# Swapping side chains in an antibody against acylphosphatase

The surface this antibody covers on a bacterial acylphosphatase spans a helix and neighbouring strands, mixing exposed isoleucines with lysines and polar groups. The binder is an Fv, the paired heavy and light variable domains.

Target: MPSIKRIHLIIHGIVQGVNFRFSTRQKALSLGLKGWVRNKKDGSVEAVAEGSEEAISEFIKWCNIGPEMANVTKVQIKEVTASSMLGKFSIEF

Starting design: VH: DVQLVESGGGLVQPGGSRKLSCAASGFTFLFYAMHWVRQAPEKGLEWVAYINQIGNRKYYADTVKGRFTISRDNPKNTLFLQMTSLRSEDTAMYYCARERYYVDYYTDAFDVWGAGTTVTVSS VL: DIQLTQSPASLAVSLGQRVTISCRASESLLSNGEDNLQWYQQKPGQPPKLLIYAASKLASGVPARFSGSGSGTDFSLNIHPVEEDDIAMYFCQQNELNTATFGGGTKLEIK

Here is the predicted structure of the unmutated complex.
């Protein structure tokens, strides 16, 4: 049985103003992931994603590439312990 | 039980080639960017190369650009360093290191190191 | 590239004394309110071990007699009281945008 994983990500590069949050939500929904994505004031994109190890692995691979107009230069990842329930993957502001 | 184990070192002649391996265990390898760092005898630490989680971003120290290639095989939890056109200046202990993200402080550090493998370039 | 200059290159102190090792960066390491400066200890015959990250945060399992301070371009590693187990090389490090630079190292010996 696959275990449930939750990860926290910071995505760096040319990642704002390039449809990143919308594309991230679409990818996360297609993988059945819960969580959220938002822009940070420093120009990075922040996300939390929760689901099966397989879905999380596919999500990490996608985040290192991003949508066509993005240029992802680094993804920082930390596995985290669930402290609250996450809902349907959403864009947060 | 987090562990990194390097292998593949040894004696090689100038101009030769060598491929180093670093076997990872006790953690989810895909989550981590990885580095190679070397240390010449009686010298300090010199960063050599970086690879991101999926291998689509790689960076090298100027001293090794064009001669060294970092790669990873995520299904096998293994990091590699392919070295070519070796010079005497490449003689060193080679370490692999795991880059850990400290989320509360937005910083990265090399929190796990292997014991190293020695490459000696000598005629 | 960012250069890190450590001083002194070596020193010898008596057990129980305070040691201060300096690291100066050629440009500020402050980003998003945190200084990206690490300290590593390397005992003879061993790989480096992380002591301090983000200039002042102790890594897991590191004794409280180690501390880090400083910001921007000037940083210090403090050891007090010095114990025999602290005989080692000490390196500062920055890692900006997927690369890294180490200081030249400081050798600590006990008189």
């Amino acid at each position: 049985m696959p275990s449930i994983k939750r990860i926290h990500l910071i995505i760096h590069g040319i990642v704002q103003g390039v449809n990143f949050r919308f594309s991230t939500r679409q990818k996360a929904l297609s993988l059945g992931l819960k969580g959220w994505v938002r822009n940070k004031k420093d120009g990075s994109v922040e996300a939390v994603a929760e689901g099966s190890e397989e879905a999380i692995s596919e999500f990490i691979k996608w985040c290192n590439i991003g949508p066509e107009m993005a240029n992802v230069t680094k993804v920082q990842i930390k596995e985290v312990t669930a402290s609250s329930m996450l809902g349907k993957f959403s864009i947060e502001f | 039980d987090v562990q990194l184990v390097e292998s593949g070192g040894g004696l090689v002649q100038p101009g030769g080639s060598r491929k180093l391996s670093c076997a990872a265990s006790g953690f989810t390898f895909l989550f981590y960017a990885m580095h190679w760092v070397r240390q010449a005898p009686e010298k300090g630490l010199e960063w050599v190369a970086y690879i991101n989680q999926i291998g689509n971003r790689k960076y090298y120290a100027d001293t090794v650009k064009g001669r060294f290639t970092i790669s990873r095989d995520n299904p096998k939890n293994t990091l590699f360093l392919q070295m070519t056109s070796l010079r005497s200046e490449d003689t060193a202990m080679y370490y692999c290191a795991r880059e850990r993200y400290y989320v509360d402080y937005y910083t990265d550090a090399f929190d796990v190191w292997g014991a190293g493998t020695t490459v000696t370039v000598s005629s | 590239d960012i250069q890190l200059t450590q001083s002194p290159a070596s020193l010898a102190v008596s057990l129980g004394q305070r040691v201060t090792i300096s690291c100066r960066a050629s440009e500020s390491l402050l980003s998003n309110g945190e200084d990206n400066l690490q300290w590593y200890q390397q005992k003879p015959g061993q790989p480096p071990k992380l002591l301090i990250y983000a200039a002042s945060k102790l890594a897991s399992g590191v004794p409280a007699r180690f501390s880090g301070s400083g910001s921007g371009t000037d940083f210090s590693l403090n050891i007090h009281p010095v114990e025999e187990d602290d005989i080692a090389m000490y390196f500062c490090q920055q890692n900006e945008l997927n690369t890294a630079t180490f200081g030249g190292g400081t050798k600590l010996e006990i008189k």

Every structure and every effect on binding described here comes from computation, not experiment. Numbering is sequential along each chain. Binder residues are marked heavy or light; unmarked residues belong to the target. Each mutant is built on and compared with the running best, initially the starting design.

## Tyrosine in place of heavy Gln53, alanine in place of heavy Tyr101, proline in place of light Asn98

What follows from changing CDR-H2, H3 and L3 together?

Prediction: a large loss. Heavy Gln53 and light Asn98 originally hydrogen-bond to the backbones of Val75 and Thr73 respectively, while heavy Tyr101 rests against Ile10, Gln76 and Ile77. The mutant cannot be placed reliably on the target, and no single swap can be blamed.

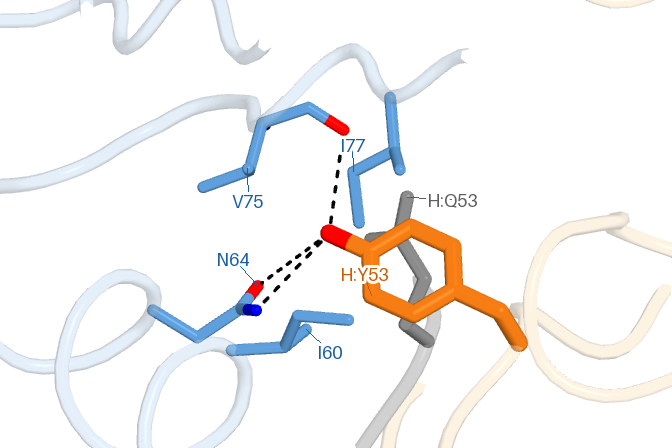
Tyrosine in place of heavy Gln53 near Ile60, Asn64, Val75 and Ile77, with the old side chain gray, the new orange and target residues blue. Throughout, dashed lines are the polar contacts of just the one model drawn; the text follows the consensus of the predictions, so the two can differ.

## Threonine in place of light Leu97

Does a smaller, polar side chain matter here in CDR-L3?

Prediction: essentially no change. Neither residue keeps steady contact with the target.

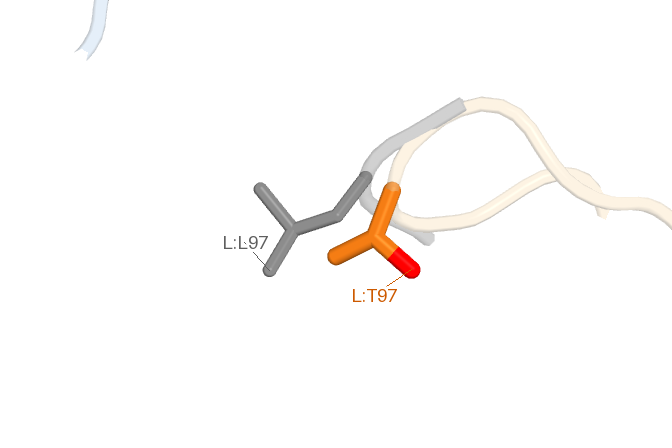
Threonine in place of light Leu97, with no target residue close enough to draw.

## Glycine in place of heavy Asp108

What happens when CDR-H3 gives up this acid?

Prediction: a loss. The aspartate forms a salt bridge with Lys74 and a hydrogen bond with Gln76; glycine only grazes Gln76. New contacts from heavy Tyr50 to Lys74 and heavy Tyr106 to Lys40 apparently cannot compensate.

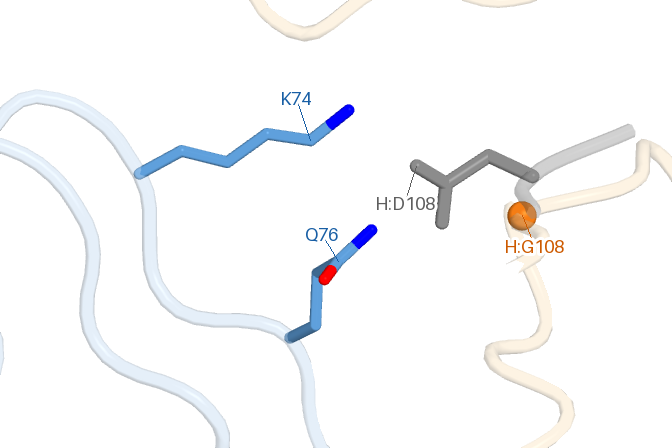
Glycine in place of heavy Asp108, with Lys74 and Gln76.

## Valine in place of heavy Phe31, glutamate in place of heavy Asn52, tyrosine in place of heavy Arg57

How do these CDR-H1 and H2 swaps fare?

Prediction: the loss is large. Beforehand, heavy Phe31 lies against Ile7, Ile56, Ile60 and Glu79, heavy Asn52 hydrogen-bonds to Asn64, and heavy Arg57 to Asn71 and the Val72 backbone. Afterwards no dependable binding arrangement emerges, leaving the cause unresolved.

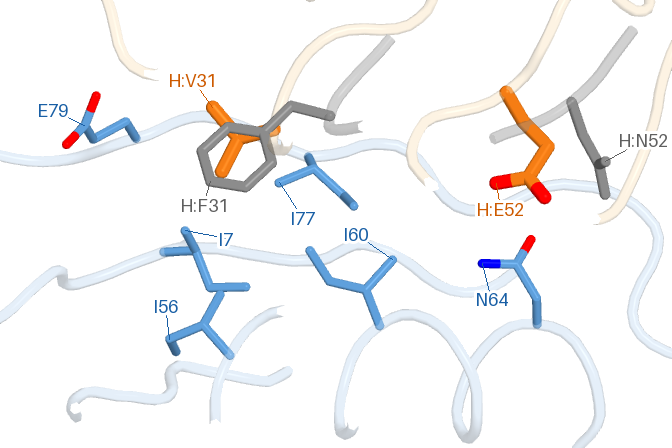
Valine in place of heavy Phe31 and glutamate in place of heavy Asn52, with Ile7, Ile56, Ile60, Asn64, Ile77 and Glu79.

## Glutamate in place of heavy Tyr101

Can an acid stand in for this CDR-H3 ring?

Prediction: this swap brings a loss. Glutamate hydrogen-bonds to Gln76 but abandons Ile10 and Ile77. Covering those hydrophobic side chains probably matters more than the new bond, or than the accompanying separation of positively charged heavy Arg100 and Lys78.

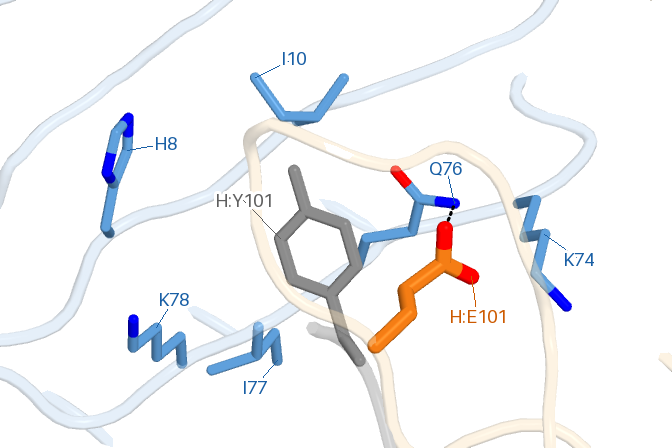
Glutamate in place of heavy Tyr101, with Ile10, Gln76, Ile77 and neighbours.

## Asparagine in place of heavy Asp108, valine in place of light Asn32, tyrosine in place of light Asn98

What comes of combining these CDR-H3, L1 and L3 swaps?

Prediction: a large loss results. Heavy Asn108 retains the Gln76 bond but, being neutral, cannot form the Lys74 salt bridge. Light Val32 drops the hydrogen bond to Asp42, and light Tyr98 merely leans on Thr73 instead of bonding to its backbone. Any of these could contribute.

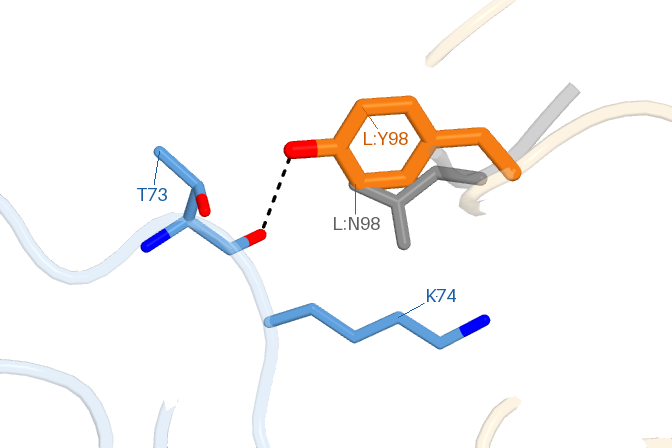
Tyrosine in place of light Asn98, with Thr73 and Lys74.

## Phenylalanine in place of heavy Tyr101

What does removing just the hydroxyl do?

Prediction: a gain, making this the running best. The ring still covers Ile10, Gln76 and Ile77, while heavy Tyr106 now meets Ile10 and hydrogen-bonds to Lys40. A wholly nonpolar ring may suit the isoleucines better.

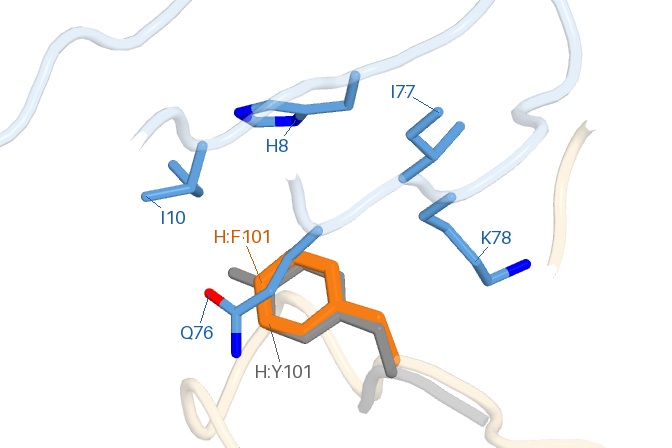
Phenylalanine in place of heavy Tyr101, with Ile10, Gln76, Ile77 and neighbours.

## Threonine in place of heavy Phe31, aspartate in place of heavy Glu99, methionine in place of light Asn98

How does this trio across CDR-H1, H3 and L3 compare?

Prediction: it suffers a large loss. Heavy Thr31 touches only Ile77, the shorter heavy Asp99 loses glutamate's salt bridge to Lys74, and light Met98 forfeits hydrogen bonds to Thr73 and Lys74. Weaker pairing with Lys74 is a plausible cause, though not isolated.

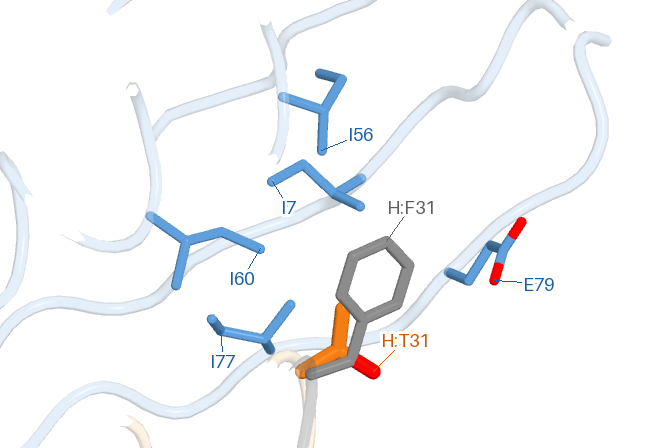
Threonine in place of heavy Phe31, with Ile7, Ile56, Ile60, Ile77 and Glu79.

## Isoleucine in place of heavy Leu30

Does moving the side chain's branch matter in CDR-H1?

Prediction: about even, so leucine stays. Isoleucine adds Lys61 to the existing Ser57 contact and heavy Gln53 reaches Ile60, but light Asn98 loses its hydrogen bond to Lys74. These changes may cancel.

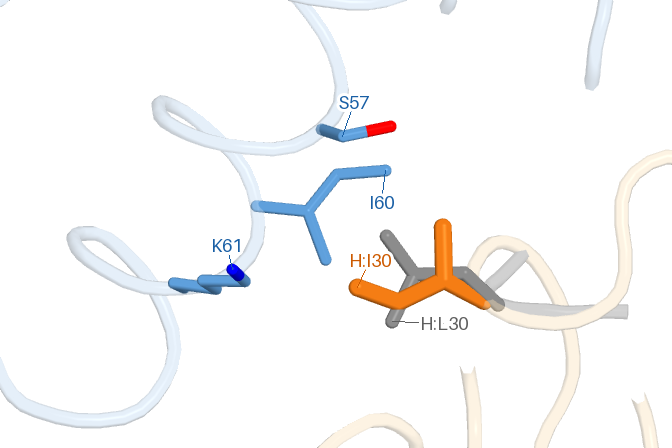
Isoleucine in place of heavy Leu30, with Ser57, Ile60 and Lys61.

## Glycine in place of heavy Asp108, alongside heavy Phe101

How does this swap behave in the current running best?

Prediction: a large loss this time. The links to Lys74 and Gln76 vanish and the binder shifts, with heavy Phe101 leaving Ile10 and Ile77 and heavy Val103 leaving His8. The aspartate seems to help position the loop.

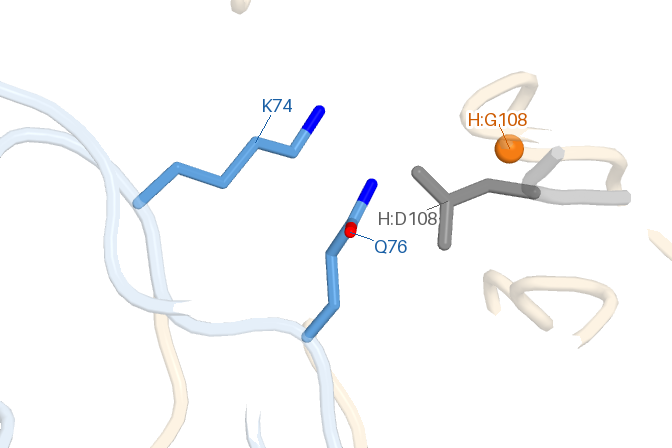
Glycine in place of heavy Asp108, with Lys74 and Gln76.

## Leucine in place of heavy Val103

What does an extra carbon do here in CDR-H3?

Prediction: a gain, and leucine joins the running best. It keeps valine's contacts with His8 and Lys78 and extends to Ile10, probably burying more hydrophobic surface. Heavy Arg100 also no longer sits close to the like-charged Lys78.

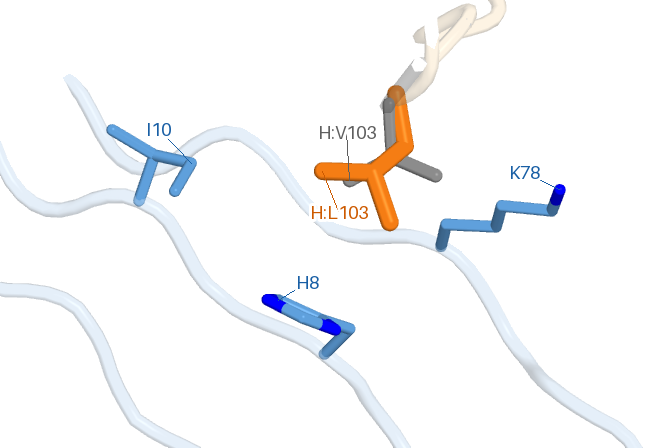
Leucine in place of heavy Val103, with His8, Ile10 and Lys78.

## Proline in place of heavy Asp108

Can a rigid residue serve here?

Prediction: the mutant takes a large loss. Proline engages neither Lys74 nor Gln76, heavy Leu103 leaves Ile10, and heavy Arg100 approaches Lys78 again, although the heavy Tyr106 backbone now bonds to Gln76. Flexible and rigid replacements both fare badly, suggesting that the carboxylate itself matters.

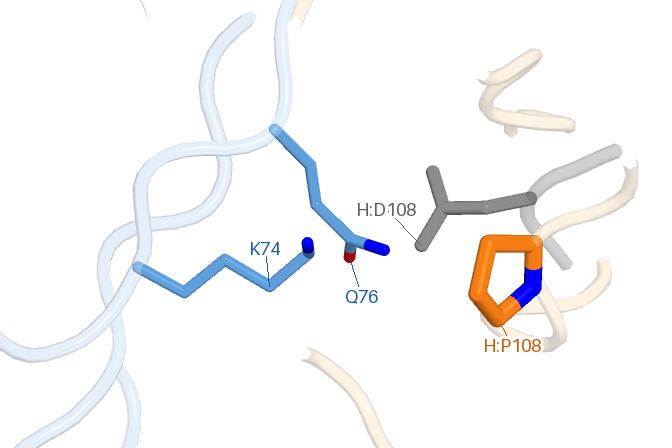
Proline in place of heavy Asp108, with Lys74 and Gln76.

## Tryptophan in place of heavy Phe31 and heavy Phe101, leucine in place of light Asn98

What do bigger rings and a nonpolar CDR-L3 residue bring?

Prediction: a large loss. Both tryptophans spread further, heavy Trp31 adding Lys5, Glu53 and Ser57, and heavy Trp101 adding His8, Leu9 and Lys78. Yet light Leu98 cannot hydrogen-bond to Thr73 or Lys74, and heavy Leu103 loses Ile10. Whichever swap is responsible, broader contact does not guarantee a better fit.

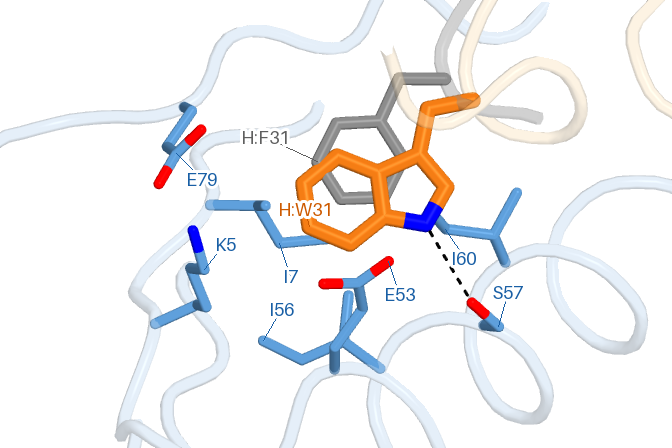
Tryptophan in place of heavy Phe31, with Lys5, Ile7, Glu53, Ile56, Ser57, Ile60 and Glu79.

## Tyrosine in place of heavy Arg57

How does this CDR-H2 swap do alone?

Prediction: a loss. Tyrosine preserves the hydrogen bonds to Asn71 and the Val72 backbone, along with the Thr73 contact, so local contacts do not explain it. Heavy Arg100 returning near Lys78 may contribute.

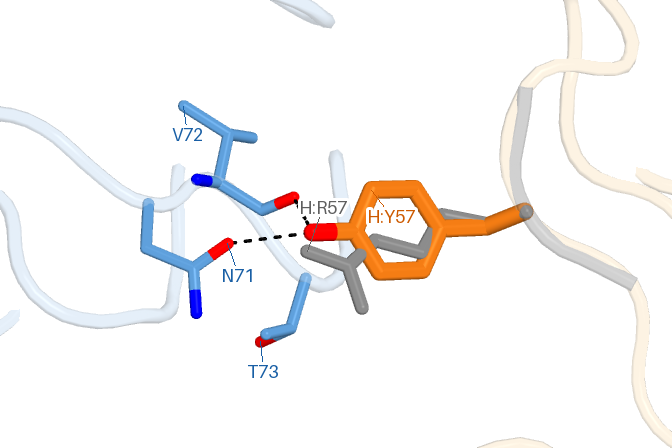
Tyrosine in place of heavy Arg57, with Asn71, Val72 and Thr73.

## Isoleucine in place of heavy Leu30 and heavy Phe31, lysine in place of light Asn32

What follows from altering CDR-H1 and L1 together?

Prediction: a gain, and all three swaps enter the running best. Light Lys32 turns the Asp42 hydrogen bond into a salt bridge. Heavy Ile30 extends to Ile60 and Lys61, while heavy Ile31 trades Ile7, Ile56 and Ile60 for Ile77. Nearby, heavy Thr28 hydrogen-bonds to Lys5 and heavy Tyr32 to Glu79. Heavy Ile30 alone was neutral earlier, but the credit here cannot be divided.

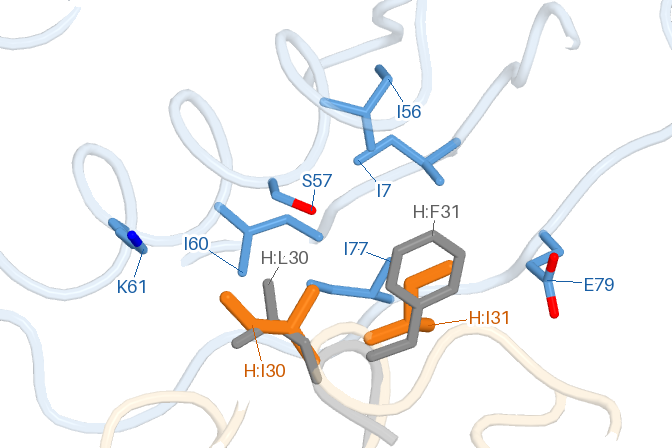
Isoleucine in place of heavy Phe31 and heavy Leu30, with Ile7, Ser57, Ile60, Lys61, Ile77 and neighbours.

## Glycine in place of heavy Asn52

What if this CDR-H2 side chain disappears?

Prediction: little difference, and asparagine stays. Its hydrogen bond to Asn64 goes, but heavy Arg57 switches from Asn71 to Asn64, perhaps compensating.

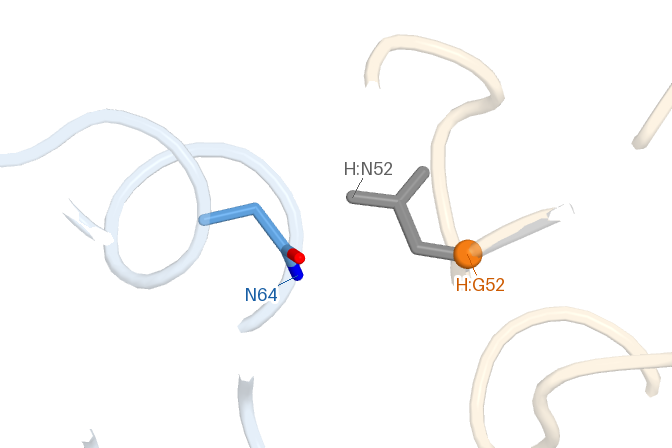
Glycine in place of heavy Asn52, with Asn64.

## Glycine in place of light Leu97

Does trimming this CDR-L3 position register?

Prediction: no appreciable change, so leucine remains. As with threonine, there is no lasting target contact before or after.

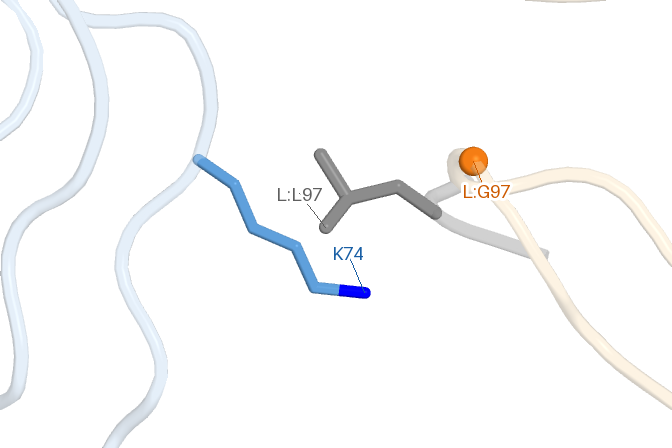
Glycine in place of light Leu97, with Lys74.

## What this target wants from a binder

The overall best carries heavy Ile30, Ile31, Phe101 and Leu103 with light Lys32, for a large predicted gain over the start and a confidently modelled interface.

Final design: VH: DVQLVESGGGLVQPGGSRKLSCAASGFTFIIYAMHWVRQAPEKGLEWVAYINQIGNRKYYADTVKGRFTISRDNPKNTLFLQMTSLRSEDTAMYYCARERFYLDYYTDAFDVWGAGTTVTVSS VL: DIQLTQSPASLAVSLGQRVTISCRASESLLSKGEDNLQWYQQKPGQPPKLLIYAASKLASGVPARFSGSGSGTDFSLNIHPVEEDDIAMYFCQQNELNTATFGGGTKLEIK

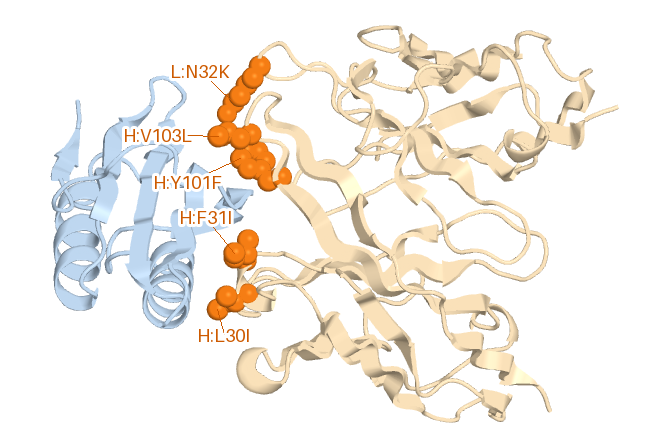
The final complex, with the target pale blue, the binder pale orange and side chains differing from the start as orange spheres.

The predictions favor nonpolar cover for the strands around Ile10 and Ile77, with phenylalanine at heavy 101 and leucine at heavy 103. Beside that patch, they favor aspartate at heavy 108, pairing with Lys74 and Gln76, and arginine over tyrosine at heavy 57.

Other preferences rest on combined swaps and are less certain: isoleucines at heavy 30 and 31, lysine at light 32 facing Asp42, and retention of heavy Glu99 and light Asn98 near Lys74. Light 97 tolerates both replacements tried, and heavy 52 tolerates glycine.

The predictions argue against removing the heavy 108 carboxylate, placing an acid at heavy 101, or assuming that extra bulk makes up for lost polar partners.